# Reading a nanobody interface, mutant by mutant

The target is Regulator of ribonuclease activity B domain-containing protein, from Pseudomonadota.

Target sequence: MTPTTHDYDAQRQETFDTFGEADVDLPERAVVDFLFFVEEADANWQAFEAELHTRGFETRREDEGDTLAASIGPILITAEEIWAQERVATEIALRHDFYPDGWELDVEVDDDADGED

Starting nanobody, numbered sequentially rather than by an antibody scheme: EVQLVESGGGLVKPGGSLRLSCAASGFAVSDYRMAWFRQAPGKEREFVSAIRPSGKSKYVDSVKGRFTISRDNAKNSLYLQMNSLRAEDTAVYYCAAAKIPGTYPELFPYWGQGTLVTVSS

Predicted complex (target, then binder):
Amino acid sequence: MTPTTHDYDAQRQETFDTFGEADVDLPERAVVDFLFFVEEADANWQAFEAELHTRGFETRREDEGDTLAASIGPILITAEEIWAQERVATEIALRHDFYPDGWELDVEVDDDADGED
Amino acid sequence: EVQLVESGGGLVKPGGSLRLSCAASGFAVSDYRMAWFRQAPGKEREFVSAIRPSGKSKYVDSVKGRFTISRDNAKNSLYLQMNSLRAEDTAVYYCAAAKIPGTYPELFPYWGQGTLVTVSS
């Protein structure tokens, strides 16, 4: 009945709500890490990573062993731009049985323009 | 009003253990990225560990396998179990909360006052 269980509208709303509730000054541009987890032990990480790379993401496997980070940027730090990239990465992830687990700002930007510290 | 209050710090021998607690009020810990930071004398405040609303956790490399972050949503509290403590773990430990996730202190608008952990040989 429900061939997809993922609610893109709810995911979008969560991202937009995050900006409405932020209580700090955000950088204008930054690298964003989109996080995905896998439940199956035999998931094809390499295929997921390869497709992400074709869309401009860099990838990193996290130390917890079930989490992959898809990084892109620097991009504008707005709800609209983050959601646009989150949607793309999520569509790819779900095709490979990876599931979204939110996103993080990576303030150590690629060009070292104004990193933390 | 948002408030974070740490406790559980103290003096401990190398190899020992401590459990830090952070009592939160004014918000639900399950709705925020909750984190521990620490600041050693003369050093910048550094990320130690975080737990996302999903329950997934993250650790700085130097504490992996020794420290465990957890939360209790019913008590609205965050914990850090610290085992196999070393002299370099000596610092003031801070509880922090943010809606925008990340590991850098500038992303966290809410902080506790800190609790001192001293690991003395």

All structures and binding outcomes here are computed predictions, not assay measurements.

## CDR2 and the middle of CDR3

The first mutant gives the nanobody arginine in place of Lys56, threonine in place of Ser57 and glycine in place of Pro101. The original residues contact, respectively, target Phe37 and Asp66, Glu64, and the Trp103–Leu105 strand. How does it compare with the start?

Result: It is predicted to bind better and becomes the current lead. The pose shifts, and Arg56 adds a hydrogen bond to the backbone of target Val38, perhaps offsetting looser contacts at the other two positions.

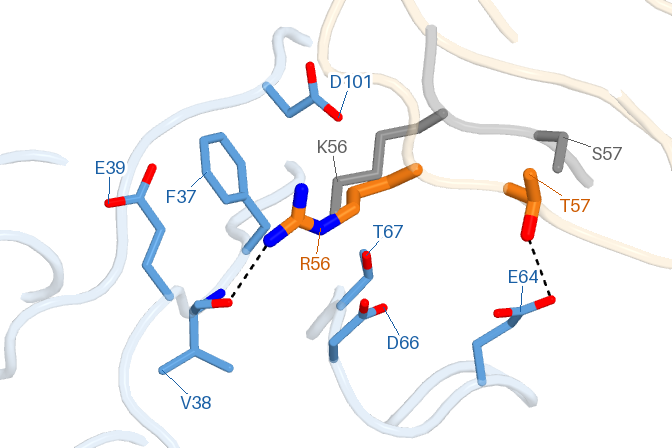
Arginine replaces Lys56 and threonine replaces Ser57 near target Phe37, Glu64 and Asp66, with old side chains gray, new ones orange and target residues blue. The close-ups each come from a single predicted structure, whose polar contacts are dashed; the description keeps to bonds found in a majority of the models.

Next come lysine in place of Arg56, which bonds to target Val38 and Asp66, and proline in place of Gly101, which grazes the strand. Is this the better binder?

Result: No, predicted worse. Pro101 regains a backbone hydrogen bond to target Leu105, but Lys56 keeps only its salt bridge. Thr57 is unchanged, so the lead's advantage appears to lie in Arg56, Gly101 or both.

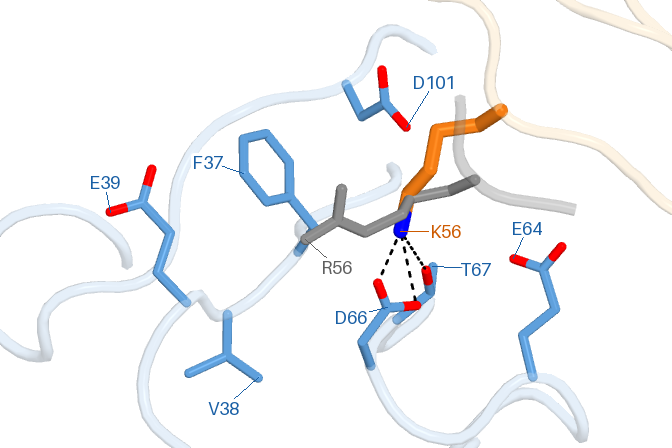
Lysine replaces Arg56 near target Phe37, Val38 and Asp66.

Arg56 also rests against target Phe37, while binder Gly102 skims target Glu104. Do proline in place of Arg56 and histidine in place of Gly102 hold the target more firmly?

Result: No, less firmly, as modelled. His102 meets target Glu104, but proline has neither arginine's reach nor its charge, a likely handicap on this acidic surface.

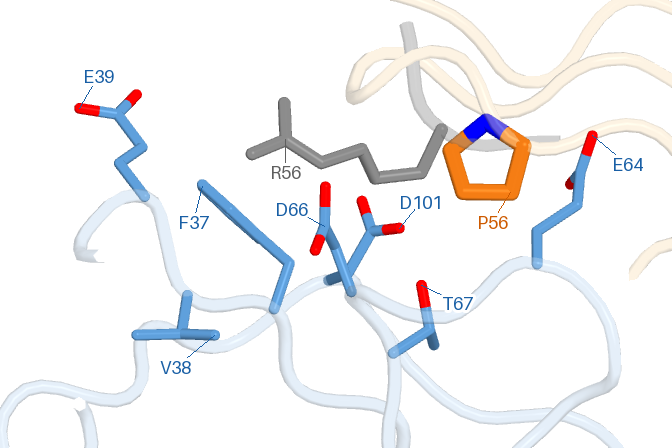
Proline replaces Arg56 near target Phe37 and Asp66.

Consider proline in place of Gly101, arginine in place of Leu107 and alanine in place of Pro109. The latter two originals lean on target Leu105 and Val24. Would binding be worse or better?

Result: Far worse, by prediction. No reliable pose emerges, so lost nonpolar packing is only a possible explanation.

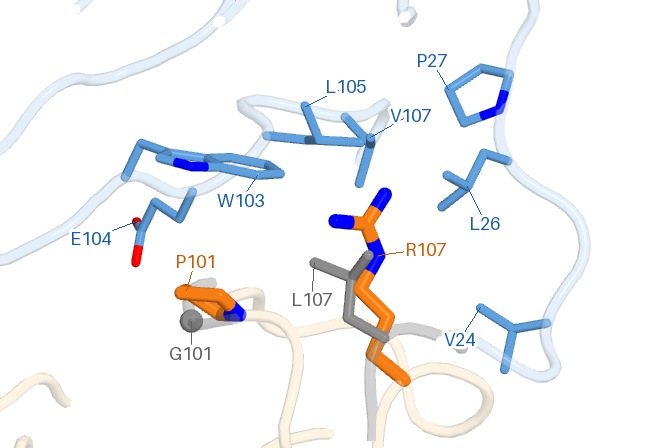
Arginine replaces Leu107 and proline replaces Gly101 near target Trp103 and Leu105.

## Around the target's strand

Binder Arg33 hydrogen-bonds to the backbone of target Asp101, and binder Thr103 brushes target Leu105. Does a mutant with tyrosine in place of Arg33 and arginine in place of Thr103 outperform the current lead?

Result: Yes, by a large predicted margin, and it takes the lead. Tyr33 lies against target Glu104, and Arg103 forms a salt bridge with target Asp106. Ring packing, charge pairing or both could be responsible.

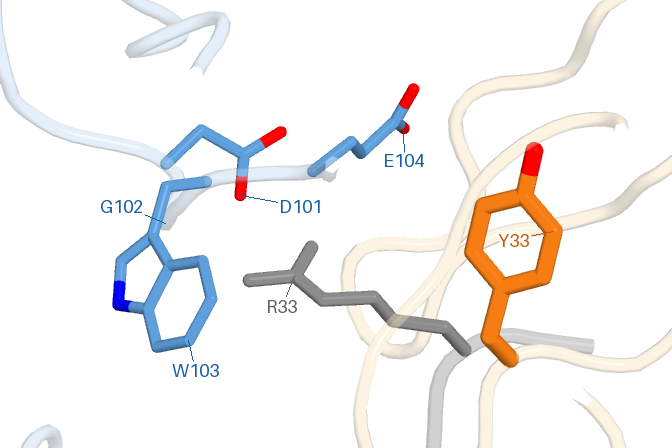
Tyrosine replaces Arg33 near target Asp101 and Glu104.

Now take serine in place of Thr57, which has no stable partner, and glutamine in place of Tyr104, which covers target Asp106 and Val107. Is binding worse?

Result: No, it is predicted better, and both mutations join the current lead. Ser57 makes a backbone hydrogen bond with target Glu64, and Gln104 bonds to the backbone of target Val107. Either may help, but their effects are not separated.

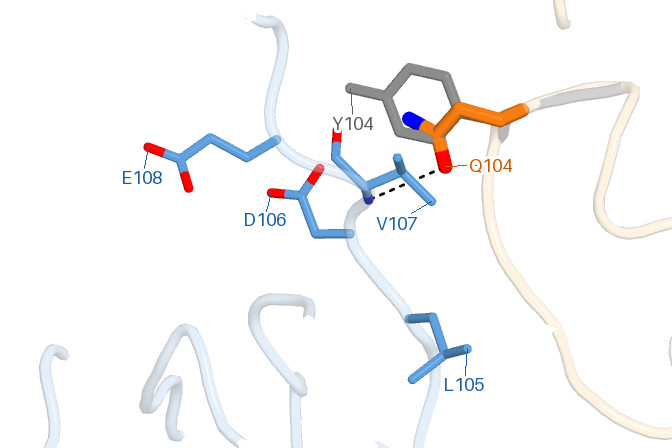
Glutamine replaces Tyr104 beside target Asp106 and Val107.

## The target's helix and neighboring strand

Binder Lys99 forms a salt bridge with Glu21 on the target's helix. With leucine in place of Lys99 and phenylalanine in place of the backbone-bonding Gln104, how does binding compare?

Result: It is predicted worse. Both nonpolar replacements still touch the target, but the salt bridge and hydrogen bond vanish, suggesting that packing alone is a poor substitute.

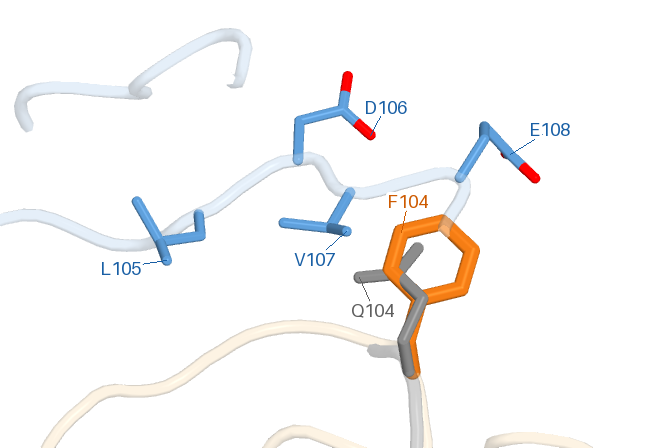
Phenylalanine replaces Gln104 beside target Asp106 and Val107.

Binder Ser54 hydrogen-bonds to target Asp101. Do asparagine in place of Ser54 and arginine in place of the salt-bridging Lys99 make a better binder?

Result: No, predicted worse. Both replacements keep the same kinds of interaction with the same partners, so the contacts do not explain the drop.

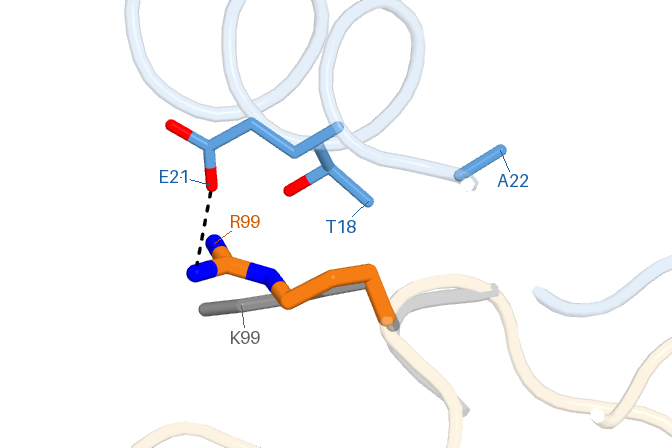
Arginine replaces Lys99 beside target Glu21.

Binder Ile100 nestles among target Thr18, Ala22, Leu26, Trp103 and Leu105. Take tryptophan in place of Ile100, asparagine in place of Arg56 (paired with target Asp66) and leucine in place of Glu106 (grazing target Val24 and Asp25). Is the target held more firmly?

Result: No, far less firmly in the prediction. Leu106 reaches target Val107, but Trp100 loses target Leu105, and salt bridges to target Asp66 and Glu21 disappear. Poor fit and lost charge pairing may both contribute.

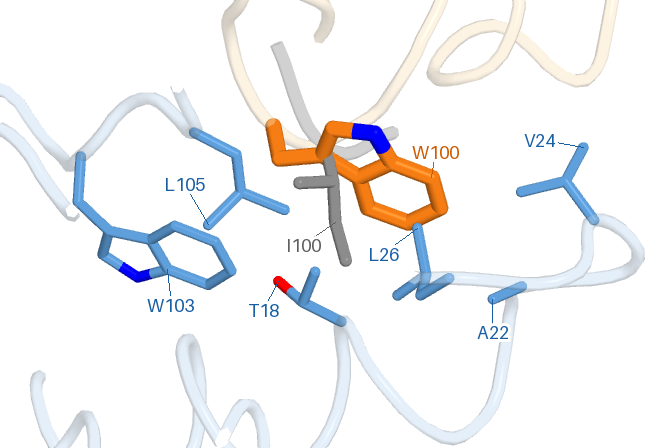
Tryptophan replaces Ile100 among target Ala22, Leu26 and Trp103.

Try serine in place of Ile100 in that pocket, with asparagine in place of both Ser57 and Gln104, the partners of target Glu64 and Val107. Would binding improve or worsen?

Result: It is predicted to worsen greatly. The pose shifts, both hydrogen bonds go, and Ser100 retains only target Trp103. Serine is probably too small and polar for this largely hydrophobic pocket.

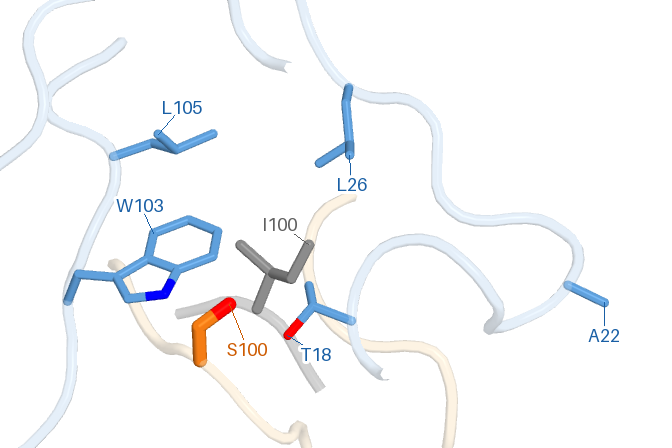
Serine replaces Ile100 among target Leu26, Trp103 and Leu105.

In the current lead, Gly101 shares a backbone hydrogen bond with target Leu105, and Ser54 bonds to target Asp101. Do aspartate in place of Ser54 and tyrosine in place of Gly101 outperform them?

Result: No, the mutant is predicted to underperform. Tyr101 keeps the backbone bond, but Asp54 likely repels target Asp101, and binder Arg52 loses its salt bridge to target Glu104.

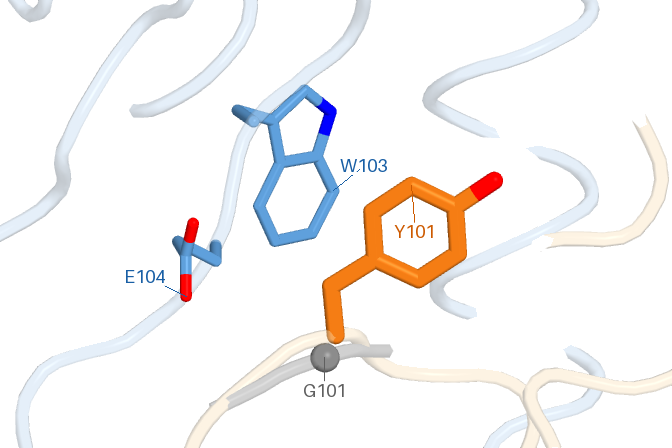
Tyrosine replaces Gly101 beside target Trp103 and Glu104.

Binder Arg103 now only brushes target Leu105, while Gly101 and Gln104 bond to the target's backbone. Is binding worse with proline in place of Gly101, serine in place of Arg103 and tyrosine in place of Gln104?

Result: Yes, predicted far worse. Pro101 preserves its backbone bond, but Tyr104 trades target Val107 for target Val109. Losing a hydrogen bond and a positive charge could both matter.

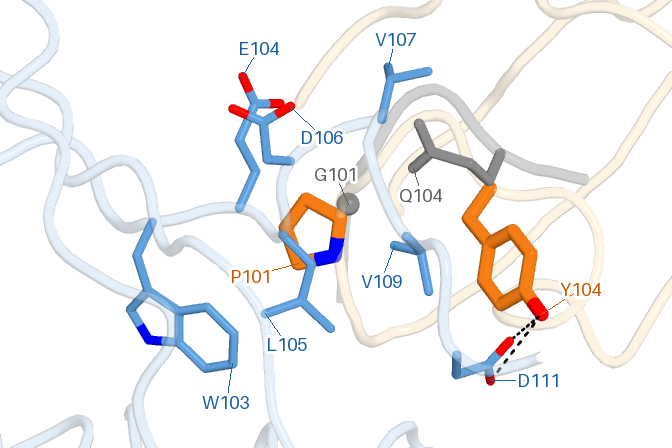
Tyrosine replaces Gln104 and proline replaces Gly101 near target Trp103, Val107 and Val109.

Back at target Glu21 and the adjoining pocket, put glutamine in place of Lys99 and tryptophan in place of Ile100. How does this compare with the current lead?

Result: Predicted binding is far worse. Gln99 offers a hydrogen bond instead of a salt bridge, and Trp100 touches target Val24 but again misses Leu105. Extra bulk seems not to mean better fit.

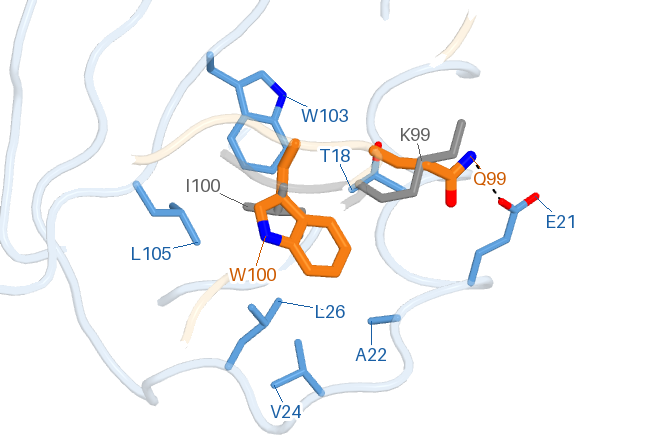
Tryptophan replaces Ile100 and glutamine replaces Lys99 near target Glu21 and Trp103.

## CDR3 and the target's loops

Binder Pro109 rests on target Asp23 and Val24. Do tryptophan in place of Pro109 and asparagine in place of Lys99, target Glu21's partner, give a better binder?

Result: No, predicted far worse. Trp109 keeps proline's partners, but short, neutral Asn99 hardly reaches the helix, and binder Tyr110 loses its hydrogen bond to target Asp23. Both losses plausibly contribute.

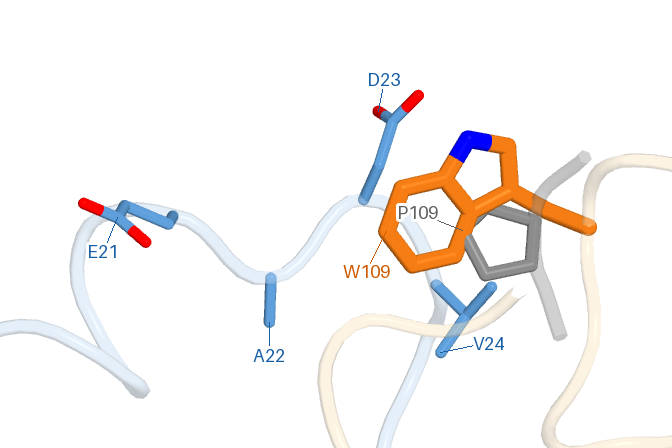
Tryptophan replaces Pro109 beside target Asp23 and Val24.

Consider threonine in place of both Ala28, which has no lasting contact, and Ser57, bonded to target Glu64, plus aspartate in place of Gln104, bonded to target Val107. Is the grip firmer?

Result: No, it is predicted to be about as firm, and the lead stays. Both hydrogen bonds go, though Asp104 still touches target Val107, suggesting that neither bond is indispensable.

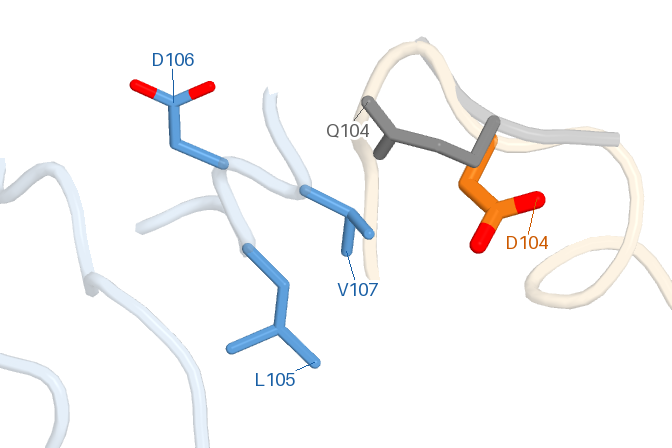
Aspartate replaces Gln104 beside target Asp106 and Val107.

Binder Lys58 pairs with target Glu104, close to target Arg60. Would arginine in place of Lys58 and proline in place of the pocket-filling Ile100 help or hurt?

Result: They are predicted to hurt greatly. Arg58 adds a salt bridge to target Glu62, but Pro100 loses target Ala22. Proline may underfill the pocket or constrain the loop unfavorably.

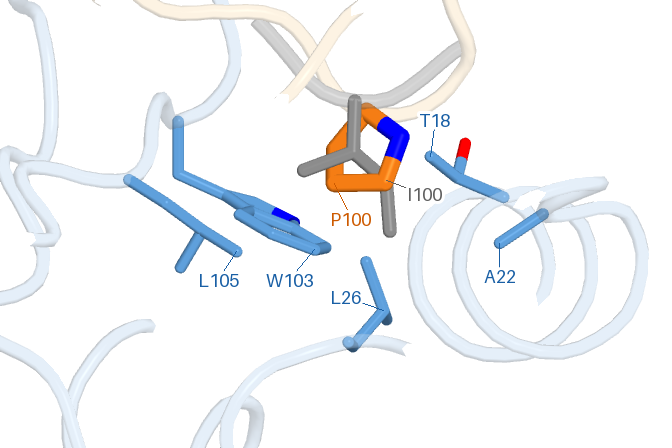
Proline replaces Ile100 among target Thr18, Ala22 and Leu26.

Take glutamine in place of Tyr33, which lies against target Glu104, and arginine in place of Glu106, which skims target Val24 and Asp25. Is this mutant worse?

Result: No, predicted comparable, and the lead is unchanged. Gln33 makes little contact, while Arg106 settles against target Pro27 and Val107. The effects may cancel, or both may be small.

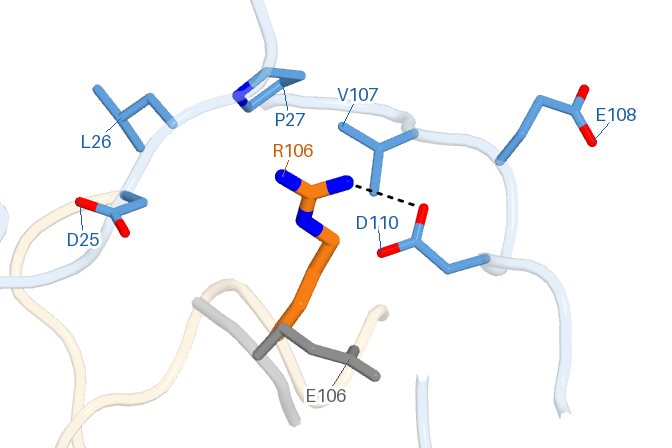
Arginine replaces Glu106 near target Pro27 and Val107.

## The whole interface

The best design of the series carries Tyr33, Arg56, Gly101, Arg103 and Gln104, with Ser57 restored. It is predicted to bind far better than the start, through a confidently modelled interface.

Its sequence: EVQLVESGGGLVKPGGSLRLSCAASGFAVSDYYMAWFRQAPGKEREFVSAIRPSGRSKYVDSVKGRFTISRDNAKNSLYLQMNSLRAEDTAVYYCAAAKIGGRQPELFPYWGQGTLVTVSS

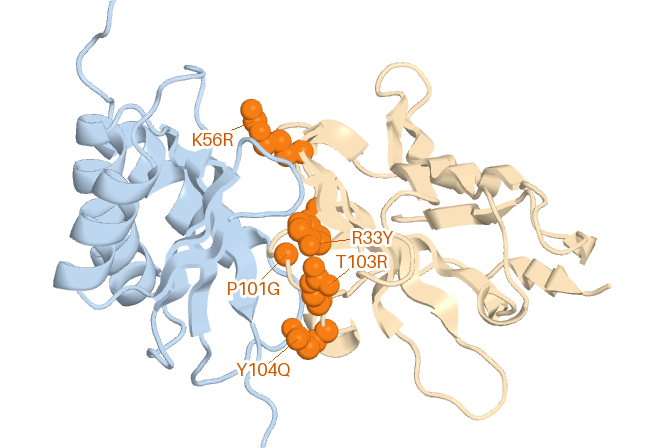
The final complex shows the target in pale blue, the binder in pale orange and side chains that differ from the start as orange spheres.

Because every mutant combines mutations, preferences at single positions are inferences. The predictions favor a medium-sized, branched hydrophobic residue at binder position 100, between the target's helix and strand. Every mutant with tryptophan, serine or proline instead of isoleucine fares far worse.

Around that pocket, they favor positive charges facing the target's acids: binder Lys99 with target Glu21, Arg56 with target Asp66, and the unvaried Arg52 with target Asp101 and Glu104. They also favor small Gly101 against the strand, neutral Ser54 beside target Asp101, the combination of Tyr33 and Arg103, and nonpolar Leu107 and Pro109. Polar glutamine suits binder position 104, though aspartate appears tolerated.

The predictions argue against replacing Lys99, even with arginine, and against shortening Arg56, putting an acid at binder position 54, or placing proline or tyrosine at 101 or an aromatic ring at 104.